Mutating a nanobody against a saccharopine dehydrogenase domain protein

Our target is a saccharopine dehydrogenase NADP-binding domain-containing protein from Hyphomicrobiales: MNTLVIYGAAGYTGGMAAEHATSAGLNLILAGREQSRASLEAMADRLGASIRLFSIDNPDAVAAGLDCISVLLNAAGPFANTAEPLMSAAIRAGVHYLDFSAELDTYREALALDVRARAAGVMLLPGSGGSVAMLGSLAGHAVARVRKPPEDQHRASCGRCDVEGVSHQREPEYRDGDASSR

Our starting binder is a nanobody, numbered straight along its chain: QVQLVESGGGLVQAGGSLRLSCAASRRFFNKASVAWFRQAPGKEREFVAKILSVGDRTTYGDSVKGRFTISRDKGKNTVYLQMDSLKPEDTAVYYCAATYVDSGDTSESEFRYWGQGTQVTVSS

Every structure and outcome here is a model's prediction, and none comes from an experiment.

Step 1. We begin in CDR3 with Y100R and D102Y. Y100 lies against target E41, A44, D45 and I51 and hydrogen-bonds to D45, while D102 forms a salt bridge with target R52. When you put both into the binder, predicted affinity falls, so we keep the start as our working design. The nanobody docks differently. R100 pairs with D45, and both positions keep their backbone hydrogen bonds to the target strand at I51, but the R52 bridge is gone. That loss may be the cost, though we cannot separate the mutations.

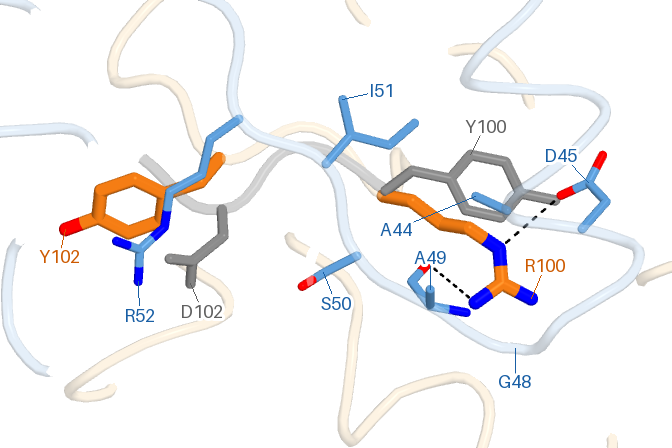
Y100R and D102Y near target D45, I51 and R52, with old side chains gray, new ones orange and target residues blue. In every panel, a dashed line is a polar contact in that particular model; the text follows the consensus of the predictions, so the two can differ.

Step 2. Now take Y100L alone, replacing that same tyrosine between the target's helix and strand. At a glance, the prediction looks binding-neutral, and we keep tyrosine. Leucine still rests against target A44 and D45 and holds the I51 backbone bond. The binder moves, losing the hydrogen bonds from position 100 to D45 and from its S53 to target S50. Apparently the aromatic ring and hydroxyl are dispensable.

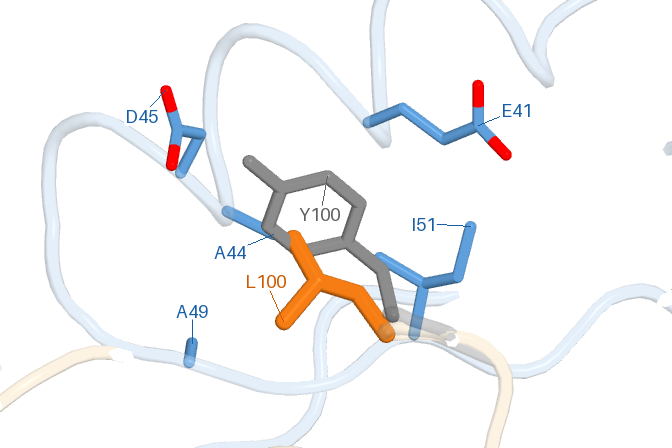
Y100L with target E41, A44, D45 and I51.

Step 3. Next come R27Y in CDR1 and R57F in CDR2. R27 only grazes target D45 and R46, while R57 bridges to target D67, touches C68 and C161, and sits near the like-charged R52. With these mutations, the modelled complex forms less readily, and we drop both. In a shifted pose, Y27 hydrogen-bonds to the backbone of D45 and R46, and F57 meets target C161, H168 and R170. These contacts may not repay the lost salt bridge.

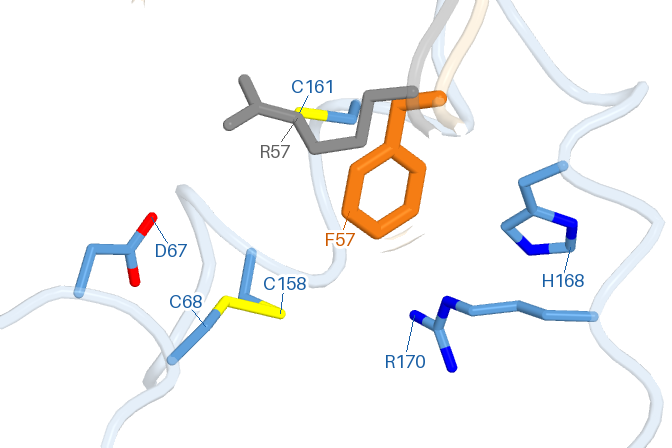
R57F with target D67, C68, C161, H168 and R170.

Step 4. R57I and Y100K replace the binder's partners for target D67 and D45 together. Put them in, and predicted affinity drops, so neither stays. K100 bridges to D45, but I57 hardly reaches D67. As the binder shifts, its R26 loses a bridge to D45, its K31 leaves target G48, and its S53 lets go of target S50. One new charge pair probably cannot cover such widespread loosening.

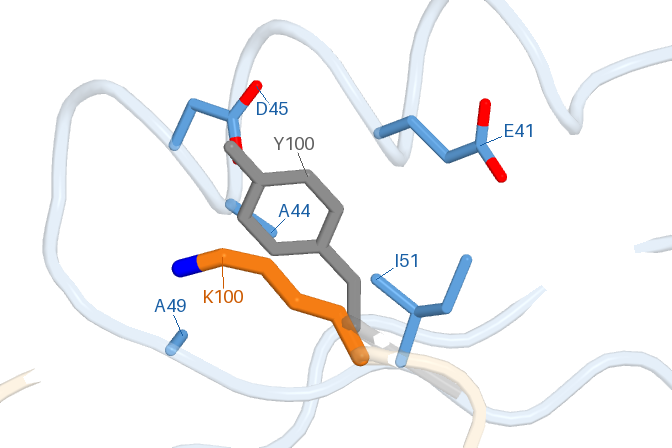
Y100K with target E41, A44, D45 and I51.

Step 5. Consider F28N in CDR1 with R112K in CDR3. F28 just brushes target D45, and R112 forms a salt bridge with target E41. This pair seems to help predicted binding, and it enters the working design. N28 hydrogen-bonds to the backbone of D45, and K112 keeps the E41 bridge, although the binder's Y100 no longer touches E41. A small amide plausibly suits exposed helix backbone better than a phenyl ring, but either mutation could be responsible.

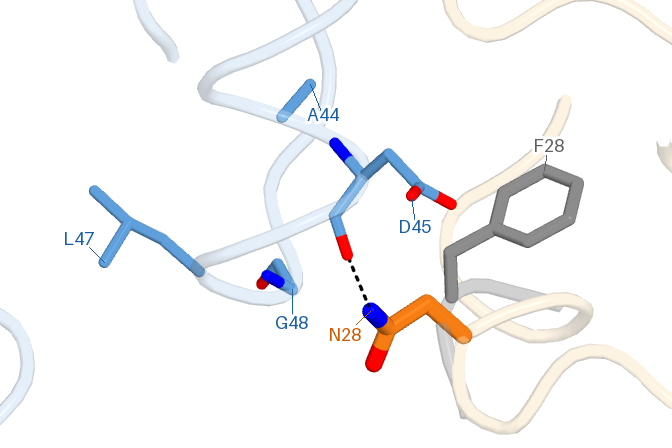
F28N with target A44, D45, L47 and G48.

Step 6. In CDR2 we try G55T and D56G. G55 makes only glancing contact with target M1, and D56 has no lasting partner. The modelled complex now forms more readily, so we carry both forward. T55 settles against target C68, while G56 stays free. The binder's K31 backbone gains a hydrogen bond to target S50, and its R57 is no longer close to target R52. Added packing and less repulsion could both contribute, and the credit belongs to the pair.

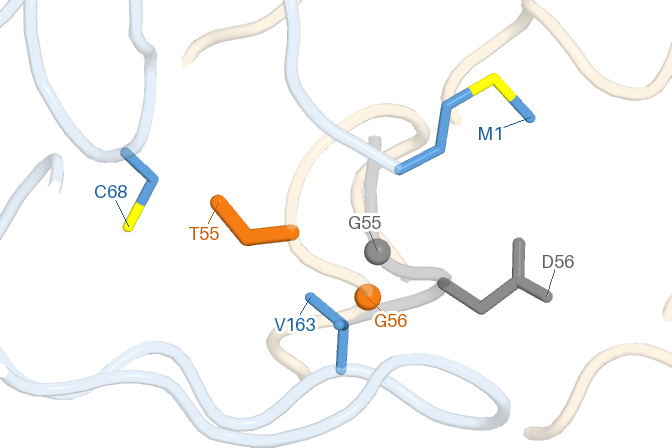
G55T and D56G with target M1, C68 and V163.

Step 7. E110D shortens the CDR3 acid that pairs with target R37. When you make this mutation, predicted affinity falls, and we keep glutamate. D110 still makes the salt bridge, but the binder shifts, bringing its R57 against target V163. Perhaps the shorter side chain reaches R37 only by drawing the nanobody into a less favorable position.

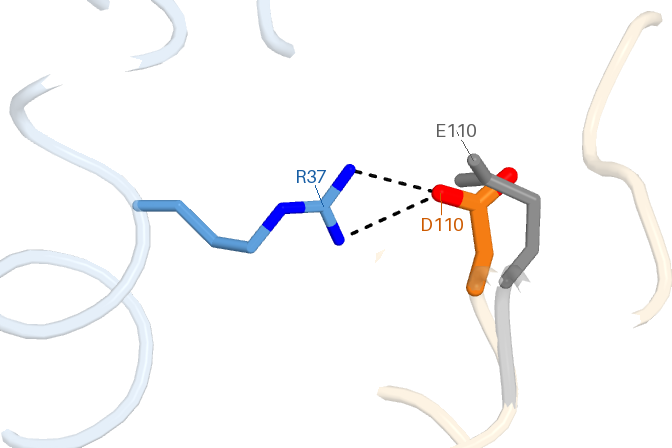
E110D with target R37, the old binder laid onto the new pose.

Step 8. N30D in CDR1 and S103T in CDR3 alter two residues without any consistent target contact. Together they seem to hurt predicted binding, and we leave them out. Neither new side chain finds a partner, but the binder moves and its Y100 loses the hydrogen bond to target D45. The effect is presumably indirect, perhaps through loop shape.

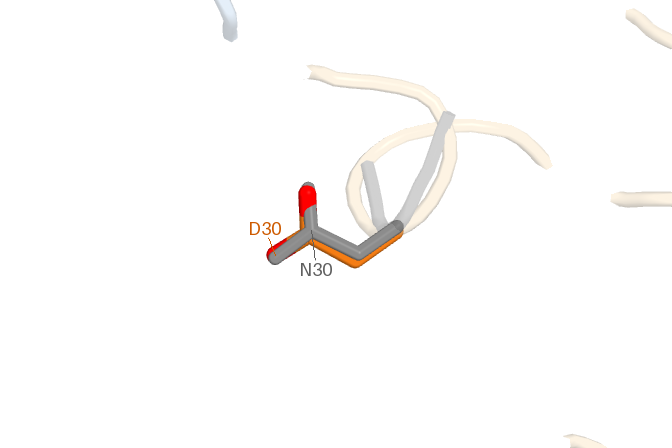
N30D, the old binder laid onto the new pose, with no target residue near enough to draw.

Step 9. Now we isolate S103T, at that same unpartnered serine. Upon this mutation, the modelled complex forms far less readily, and serine stays. Threonine also makes no regular contact, so the contacts do not explain the drop. One guess is that a branched side chain disturbs the backbone beside the binder's D102, which pairs with the target strand.

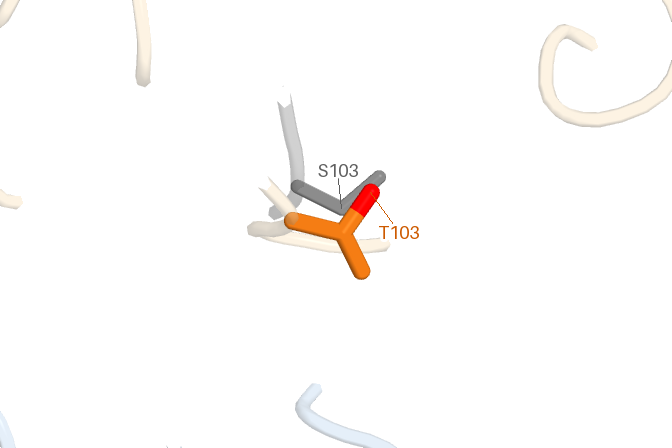
S103T, with no target residue near enough to draw.

Step 10. Y100H and D102T replace the residues that hydrogen-bond to target D45 and bridge to target R52. With both in the binder, predicted affinity falls sharply, and we discard them. The pose changes, and both interactions disappear. The I51 backbone bonds survive, and T102 touches target I29 and S50 and bonds to R52 through its own backbone. Since leucine at 100 also lacks the D45 bond at no clear cost, I suspect the missing acid at 102, without being able to prove it.

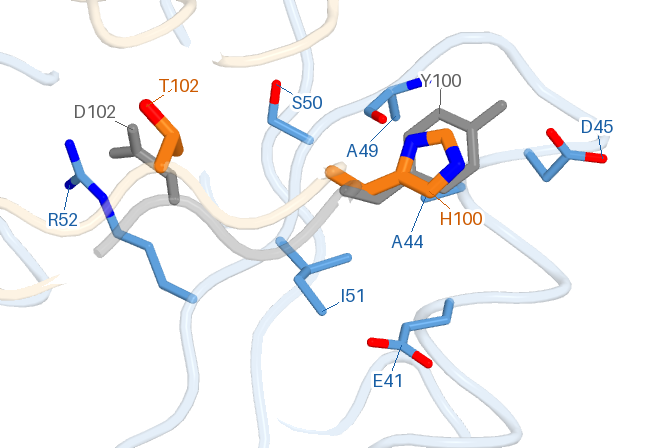
Y100H and D102T with target A44, D45, S50, I51 and R52.

Step 11. R26W replaces a CDR1 arginine that forms a salt bridge with target D45. The mutation appears to help predicted binding, and it joins the working design. Yet tryptophan only skims D45. The binder resettles, so that its R27 hydrogen-bonds to the D45 backbone, while its N28 leaves target G48 and its Y100 side chain leaves target I51. The benefit may come from repositioning CDR1, since the ring itself touches so little.

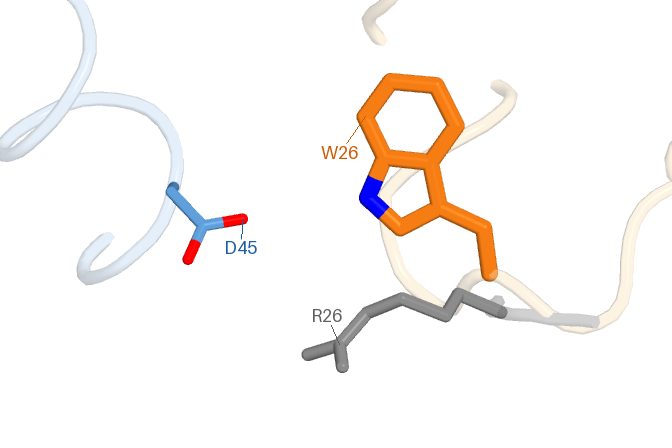
R26W with target D45, the old binder laid onto the new pose.

Step 12. S109E puts an acid at a CDR3 position that has no stable contact with the target. The modelled complex forms about as readily, and we stay with serine. The binder shifts, but glutamate finds no partner either, which probably explains why the charge matters so little.

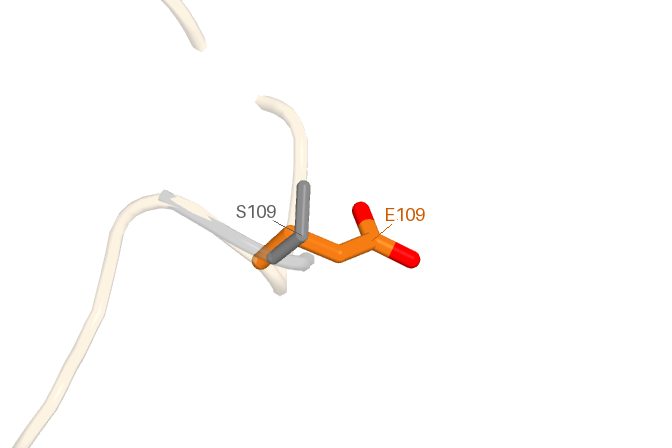
S109E, with no target residue near enough to draw.

Step 13. Here we combine A32T, at a CDR1 position free of lasting contacts, with E110Y, at the partner of target R37. When you put these in, predicted affinity holds, and the working design stands. T32 stays free. In an adjusted pose, Y110 lies against R37, and the binder's backbone at 109 and 110 hydrogen-bonds to it. The binder's Y100 regains target I51, while its R27 loses the D45 bond. The new contacts may roughly replace the salt bridge.

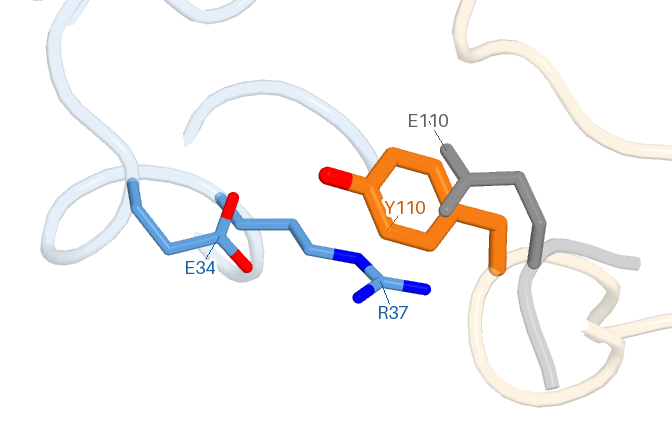
E110Y with target E34 and R37.

Step 14. R57N and Y100V again replace the binder's bridge to target D67 and its hydrogen-bond donor to target D45. The pair looks harmful to predicted binding, so we set it aside. N57 only grazes target C161. V100 touches target A44 and I51 and keeps the backbone bond, but loses D45, as does the binder's R27 when the pose shifts. The lost D67 bridge is a likely contributor, although valine may share the blame.

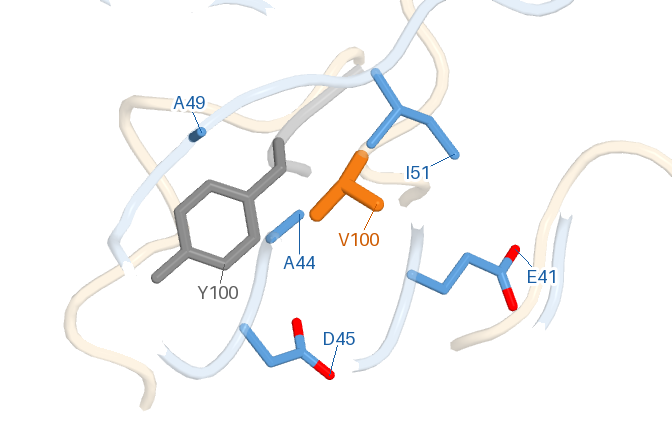
Y100V with target A44, D45 and I51.

Step 15. S107G removes a CDR3 side chain with no persistent target contact. Upon this mutation, the modelled complex forms about as readily, and we retain serine. The binder moves, but glycine makes no lasting contact either, suggesting that this side chain contributes little.

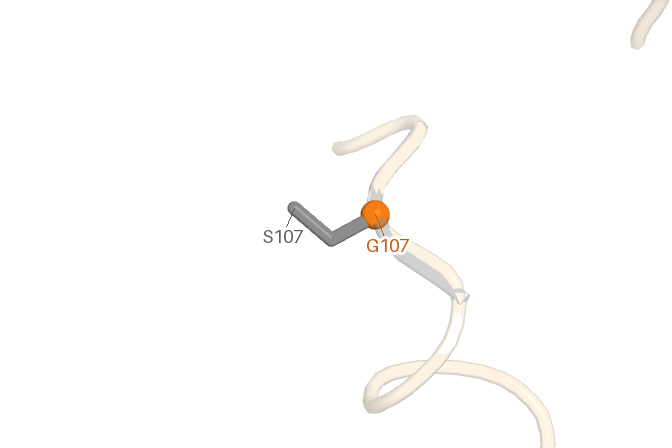
S107G, the old binder laid onto the new pose, with no target residue near enough to draw.

The best design is therefore the one from step 11, carrying R26W, F28N, G55T, D56G and R112K. It is predicted to bind far better than the start, with a confidently modelled interface: QVQLVESGGGLVQAGGSLRLSCAASWRNFNKASVAWFRQAPGKEREFVAKILSVTGRTTYGDSVKGRFTISRDKGKNTVYLQMDSLKPEDTAVYYCAATYVDSGDTSESEFKYWGQGTQVTVSS

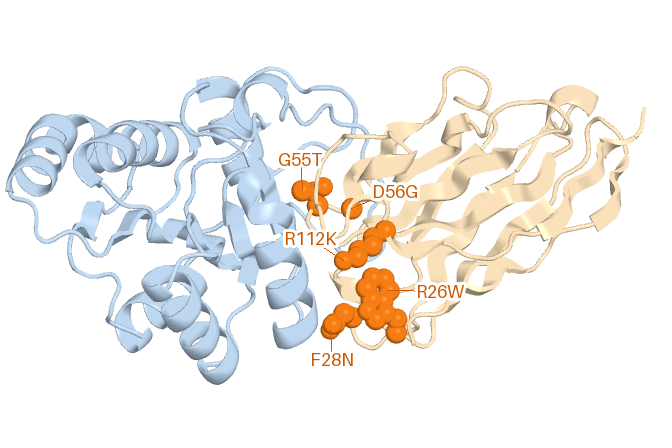
The final complex, with the target pale blue, the binder pale orange and side chains that differ from the start as orange spheres.

So what does this target want? The predictions favor a CDR3 whose backbone at 100 and 102 pairs with target I51, with V101 packed alongside. Binder position 100 takes tyrosine or leucine against target A44 and D45. Around that core, they favor complementary charges: the binder's D102 for target R52, R57 for D67, K112 for E41 and E110 for R37. Every design that replaces R57 or D102 fares worse, though always with a second mutation present.

In CDR1, the favored arrangement has W26, with R27 and N28 hydrogen-bonding to the target's D45 backbone and K31 against target G48 and A49. In CDR2, small side chains fit: S53 bonds to target S50, V54 meets I29, and T55, followed by glycine, meets C68.

The predictions argue against shortening the binder's E110 to aspartate, and strongly against threonine in place of S103, which does touch target Y174 in the final model. They also caution against judging by salt bridges alone, since predicted binding improves when one is lost at 26 and weakens when one is kept at 110.